The target is SH3 domain-binding glutamic acid-rich-like protein 3 from Otophysi fish. Its site is a short helical stretch with the loops on either side, and the binder is a 93-residue miniprotein that meets it mainly through two helices.

Target sequence: MPIIIYMSSASGSKEIKKQQEAIFRFLDAKHIRYYAKDITLHSFLKAEMREKVGNPSALPPQVFNGSQYCGDYEAFSDAMERRMPLSFFKMDS

Starting binder: SSSERSDEAIVGFLELMIEALEEMIATPFKGYSEEELEQVRRIAQRFIRRYEGKNDSRVRRKFRRLKRLYRRFDRLYRRRRRRRRRRRRRRHQ

Predicted structure:
């Protein structure tokens, strides 16, 4: 099942950029393959992201495993603090 | 139930897809590959299937606009595909 991350390459928010980098760094370090969908490149990707999350104001990063919603940065950060990052990605079963 | 989406949220999702299709038609399709246009087709069709038949007047109004835009998008996309297939066949003669 592919990991999919909706992200923004041109975000004006340094906070969003740091959040995205943290998630990408973790996946790279664990050699977990993922696909990035850049909502800045195509506005239909922003529409898709927000609809899939169920929140018309959702901001990147947003993480999916296939069709399963994993969560946003807060959920990822919480899982990292609890030493359960693979659980966040729906990969520990 | 907690999984039900409010009419306000649905209006928001529809508005986002409407904006994306309007931009794509206006440019037209600048910066989109054939594969990306097929992805937009699938996503727009999913929005139409998911939100068809809602009773709220705001939702119904946005849904009708989305369907009209989708039909225009689909017509333009199919015409563009036919032109590109004809050009490709001429090159391989």
């Amino acid at each position: 099942m592919p990991i999919i991350i909706y992200m923004s390459s041109a975000s004006g928010s340094k906070e969003i950029k740091k959040q995205q980098e943290a998630i990408f760094r973790f996946l790279d370090a664990k050699h977990i393959r993922y696909y990035a969908k850049d909502i800045t490149l195509h506005s239909f990707l922003k529409a898709e992201m927000r609809e899939k999350v169920g929140n018309p104001s959702a901001l990147p990063p947003q993480v999916f495993n296939g069709s399963q919603y994993c969560g946003d940065y807060e959920a990822f950060s919480d899982a990292m603090e609890r030493r359960m990052p693979l659980s966040f990605f729906k990969m520990d079963s | 139930s907690s999984s039900e989406r409010s009419d306000e949220a649905i209006v928001g999702f529809l508005e986002l897809m409407i904006e994306a299709l309007e931009e794509m038609i206006a440019t037209p399709f600048k910066g989109y590959s054939e594969e990306e246009l097929e992805q937009v087709r699938r996503i727009a069709q999913r929005f139409i299937r998911r939100y068809e038949g809602k009773n709220d007047s705001r939702v119904r109004r946005k849904f009708r606009r989305l369907k009209r835009l989708y039909r225009r998008f689909d017509r333009l996309y199919r015409r563009r595909r036919r032109r590109r297939r004809r050009r490709r066949r001429r090159r391989h003669q």

All structures and binding changes here come from a computational model that judges predicted interfaces, and none is measured. Mutations are always in the binder, and each round is compared with the baseline, the best design so far.

Problem: Binder R5 hydrogen-bonds and forms a salt bridge with target E51, while binder F13 lies across target R50, E51 and G54 to P56. Does R5→Y/F13→W strengthen predicted binding?

Solution: No, it gets far weaker, and no reliable complex emerges. Tyrosine gives up the charge pairing, and tryptophan may be too large for this patch.

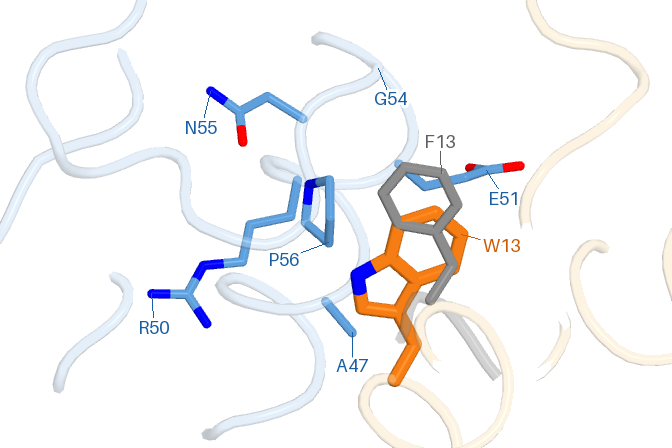
F13→W near target R50, E51 and P56, with the old side chain gray, the new one orange and target residues blue. Here and below, any dashes link polar atoms that lie close in one sampled model; a bond that most other predictions lack is treated as absent in the text.

Problem: Binder R5, R50 and Y51 all engage target E51, and binder L16 rests on target A47 and R50. Would R5→F/L16→F/R50→E/Y51→V hurt binding in the model?

Solution: Yes, badly, leaving no dependable placement. Target E51 would lose its polar partners and face another negative charge, a plausible cause.

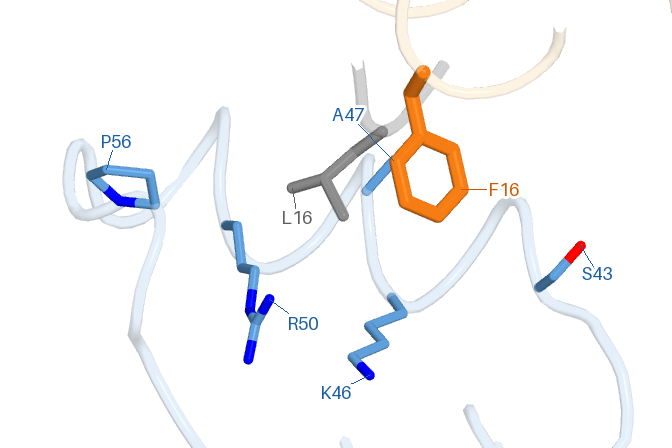
L16→F near target A47 and R50.

Problem: Binder A20 sits against target S43 and F44, and binder V40 also touches F44. Does A20→Y/V40→I weaken or strengthen predicted binding?

Solution: It weakens it greatly, and the model cannot settle on an arrangement. Both side chains grow, which may crowd target F44.

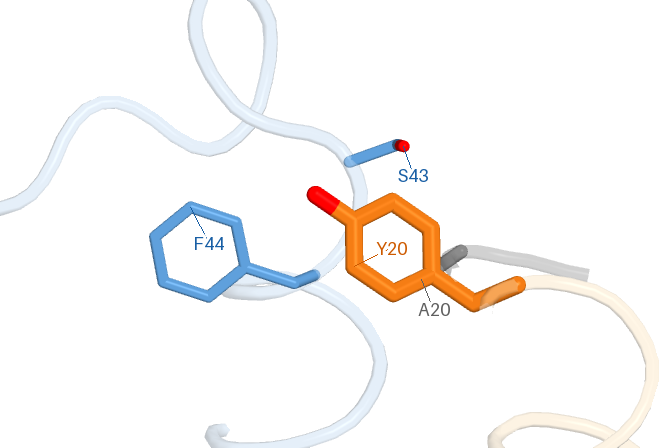
A20→Y beside target S43 and F44.

Problem: Binder L16 contacts target A47 and R50, and binder I43 contacts target F44 and E48. Is L16→D/I43→V likely to gain or lose affinity?

Solution: It is predicted to gain, and becomes the baseline. Binder D16 still touches target A47 and adds a salt bridge to target R50, while binder V43 keeps the old contacts. Binder M17 now reaches target A47, and binder F47 reaches target E48. Charge pairing and a closer fit may both contribute.

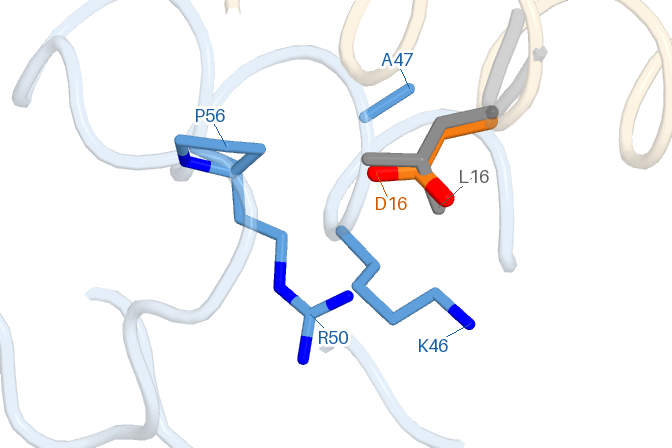
L16→D beside target A47 and R50.

Problem: Binder A20 touches target S43 and F44, and binder Y32, in a loop, covers target H42 and F44. Does A20→L/Y32→G strengthen computed binding?

Solution: No, it is much weaker. Leucine touches only target F44, and glycine makes no lasting contact. Binder M17, E23 and V43 also lose contacts, suggesting that the helices are pushed out of place.

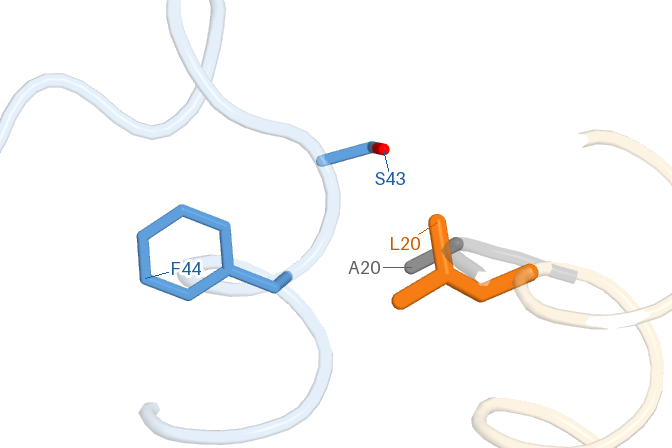
A20→L beside target S43 and F44.

Problem: Binder D16 pairs with target R50, and binder M17 lies against target F44 and A47. Would D16→L/M17→V hurt predicted binding?

Solution: Yes, considerably. Leucine touches target A47 and R50 but cannot form the salt bridge, and valine hardly reaches A47. Binder F47 and Y51 lose packing too. Both the charge and methionine's length may matter.

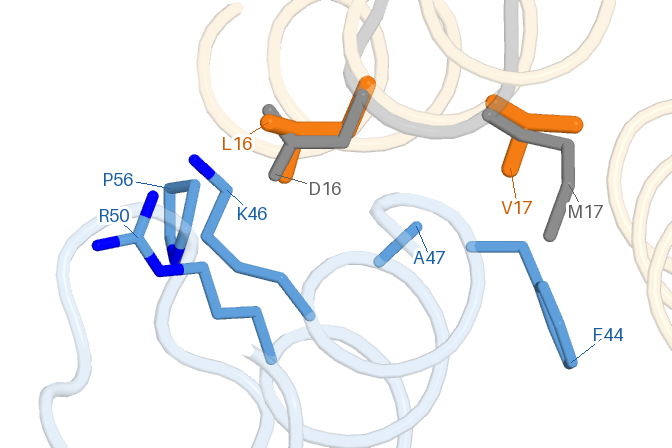
D16→L/M17→V near target F44, A47 and R50.

Problem: Binder F13 covers target R50, E51 and the following loop, D16 pairs with target R50, E23 hydrogen-bonds to target S43, and Y32 covers target H42 and F44. Does F13→T/D16→V/E23→D/Y32→V weaken or strengthen modelled binding?

Solution: It weakens it sharply, with no credible complex. Removing aromatic rings and a salt bridge while shortening E23 probably leaves too little grip.

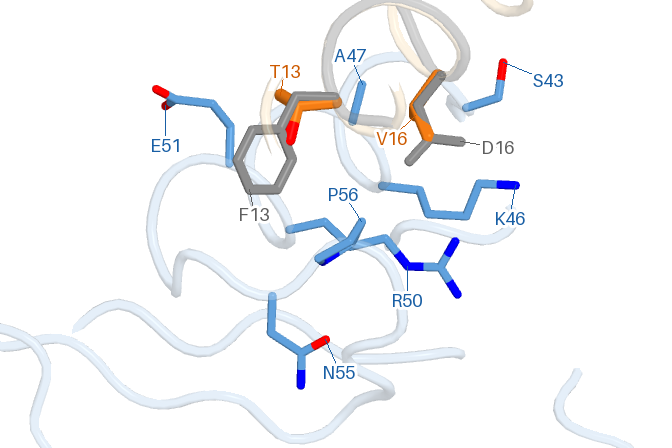
F13→T/D16→V laid onto the earlier design's pose, near target A47, R50, E51 and P56.

Problem: Binder E36 hydrogen-bonds to target H42, and binder Y51 to target E51. Is E36→Q/Y51→V likely to gain or lose affinity?

Solution: A large loss is predicted. Glutamine only grazes target H42, and valine loses steady contact. The backbone of binder G31 gains a hydrogen bond to H42, but binder M17, A20 and Q39 lose contacts. Valine probably lacks the reach and hydroxyl that suit target E51.

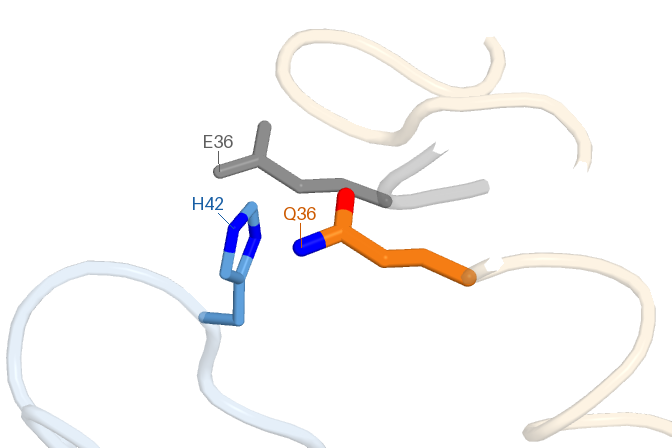
E36→Q beside target H42.

Problem: Binder F13 covers target R50, E51 and G54 to P56, G31 brushes target H42, Y32 covers target H42 and F44, and binder R50 pairs with target E51. Does F13→Y/G31→L/Y32→L/R50→T strengthen predicted binding?

Solution: No, it falls steeply. Binder Y13 keeps its packing and adds hydrogen bonds to the backbone of target G54 and N55. However, neither leucine holds onto the target and threonine gives up the salt bridge, so these losses may mask any benefit.

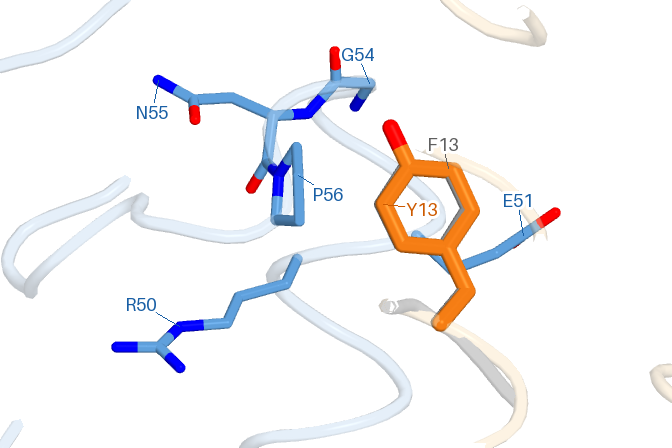
F13→Y near target G54, N55 and P56.

Problem: Binder A20 contacts target S43 and F44, and binder Q39 leans on F44. Would A20→Y/Q39→D hurt binding in the model?

Solution: Yes, severely. Tyrosine keeps alanine's partners, but aspartate scarcely reaches target F44. Binder M17 and F47 leave target A47, and binder E23 loses its hydrogen bond, again suggesting that bulk at position 20 displaces its neighbours.

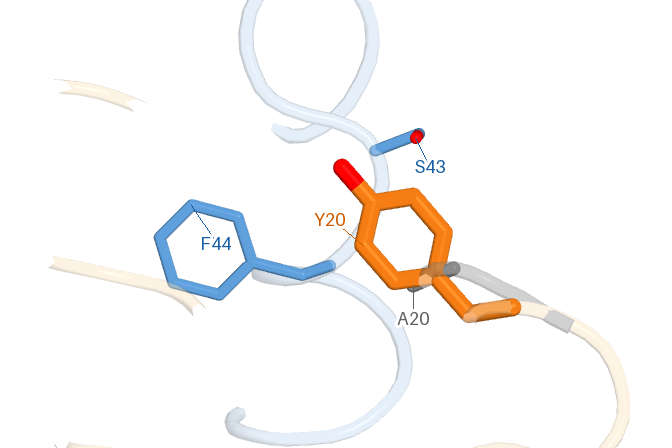
A20→Y against target S43 and F44.

Problem: Binder R5 hydrogen-bonds to the backbone of target E51, and binder E23 to target S43. Does R5→K/E23→L weaken or strengthen predicted binding?

Solution: It weakens it. Lysine trades the backbone bond for a salt bridge with target E51, while leucine only skims target S43. The new pairing apparently does not repay the lost hydrogen bonds.

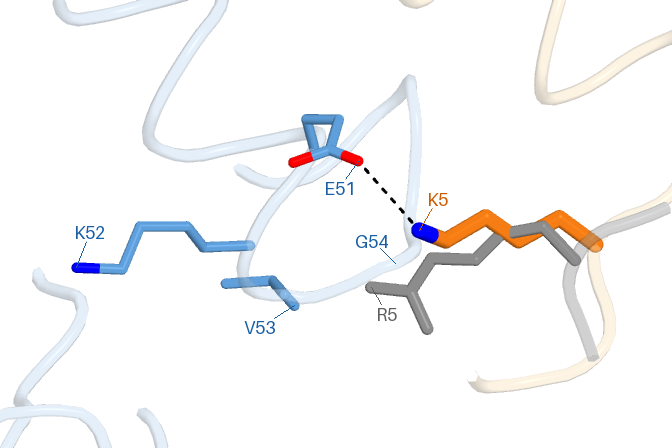
R5→K near target E51 and G54.

Problem: Binder A9 touches target P56, D16 pairs with target R50, E36 bonds to target H42, and F47 covers target A47, E48 and E51. Is A9→N/D16→S/E36→K/F47→N likely to gain or lose affinity?

Solution: Likely neither; predicted affinity roughly holds, and the baseline stays. The binder docks differently, though: N9 hydrogen-bonds to target I32, R33 and Y34, K36 bonds to the backbone of target T40, and S16 and N47 touch little or nothing. This says little about what the original site tolerates.

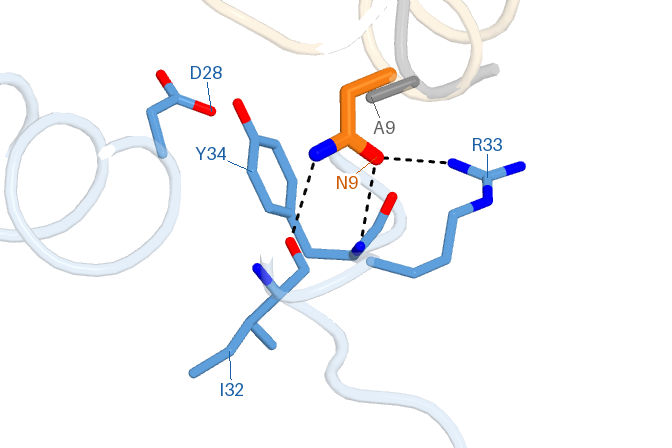
A9→N near target I32, R33 and Y34, with the old binder laid onto the new pose.

Problem: Binder R5 bonds to the backbone of target E51, and binder F47 covers target A47, E48 and E51. Does R5→W/F47→R strengthen computed binding?

Solution: No, it is far weaker. Tryptophan rests on target G54 without the bond, while arginine pairs with target E51 and bonds to the backbone of target A47. Binder M17 and V43 lose contacts, so added polar bonds may not replace the ring's packing.

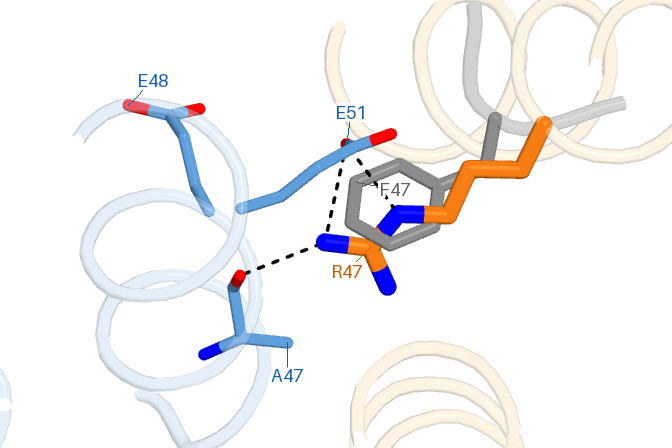
F47→R near target A47, E48 and E51.

Problem: Binder E36 bonds to target H42, binder Q39 and V40 touch target F44, and binder R50 pairs with target E51. Would E36→L/Q39→E/V40→A/R50→K hurt predicted binding?

Solution: No, it should actually help, and this becomes the baseline. Binder L36 packs against target H42 and F44. Binder E39 forms a salt bridge with target K37, despite sitting near the like-charged target E48. Binder A40 still touches F44, and K50 keeps the salt bridge. Better nonpolar cover and the new charge pair are plausible reasons, though no mutation is tested alone.

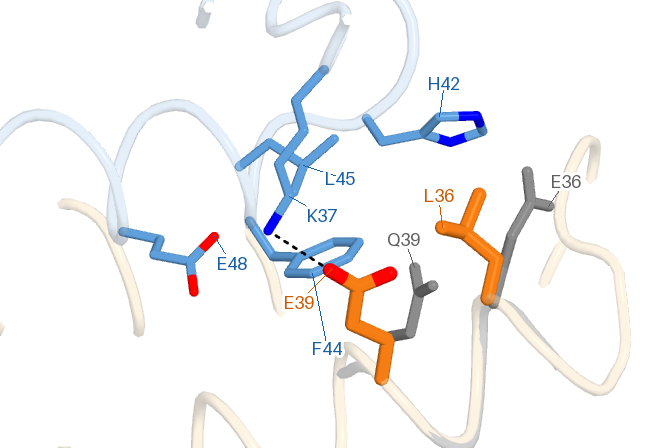
Q39→E/E36→L near target K37, H42, F44 and E48.

Problem: Binder A20 meets target S43 and F44, and binder V43 meets target F44 and E48. Does A20→L/V43→S weaken or strengthen modelled binding?

Solution: It weakens it heavily, yielding no trustworthy complex. Leucine may crowd target F44 while serine removes nonpolar cover from it.

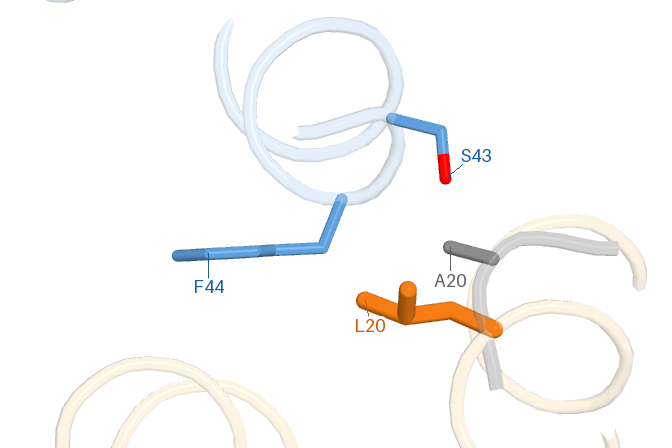
A20→L next to target S43 and F44.

Problem: Binder A9 touches target P56, and binder Y32 covers target H42 and F44. Is A9→I/Y32→E likely to gain or lose affinity?

Solution: It is predicted to lose. Isoleucine keeps the contact with target P56, but glutamate hardly meets target H42, and binder R5 loses its backbone bond. The missing ring is a likely contributor.

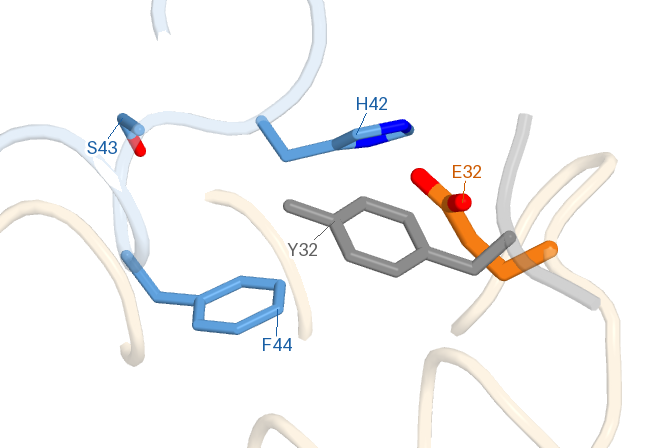
Y32→E near target H42 and F44.

Problem: Binder A9 touches target P56, M17 touches target A47, E23 bonds to target S43, and L36 covers target H42 and F44. Does A9→V/M17→L/E23→H/L36→F strengthen predicted binding?

Solution: No, it gets weaker. Binder L17 and M24 gain contact with target F44, but F36 keeps only H42, V9 grazes P56 and H23 makes no steady contact. Binder R5 and D16 also lose their polar bonds, which may outweigh the added packing.

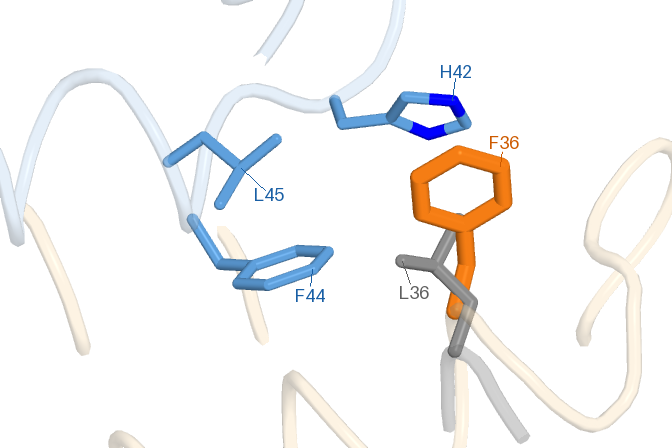
L36→F near target H42 and F44.

The best design carries L16→D/I43→V and E36→L/Q39→E/V40→A/R50→K. It is predicted to bind better than the start, with a confidently modelled interface.

Final binder: SSSERSDEAIVGFLEDMIEALEEMIATPFKGYSEELLEEARRVAQRFIRKYEGKNDSRVRRKFRRLKRLYRRFDRLYRRRRRRRRRRRRRRHQ

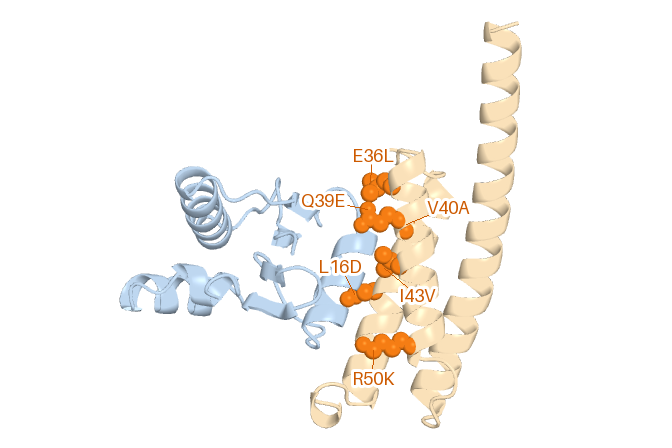
The final complex, with the target pale blue, the binder pale orange and side chains that differ from the start as orange spheres.

Since mutations always come in groups, the lessons for single positions are inferences. The predictions favor close nonpolar cover of target H42 and F44, using binder Y32 and L36 alongside small A20, A40 and V43. They also favor rings at binder 13 and 47, and methionine at 17 against target A47.

Around that core, they favor acids at binder 16 and 39 for target R50 and K37, glutamate at 23 for target S43, and binder R5, a positive residue at 50 and Y51 for target E51. They disfavor enlarging position 20, removing the ring at 32, and stripping target E51 of its polar partners.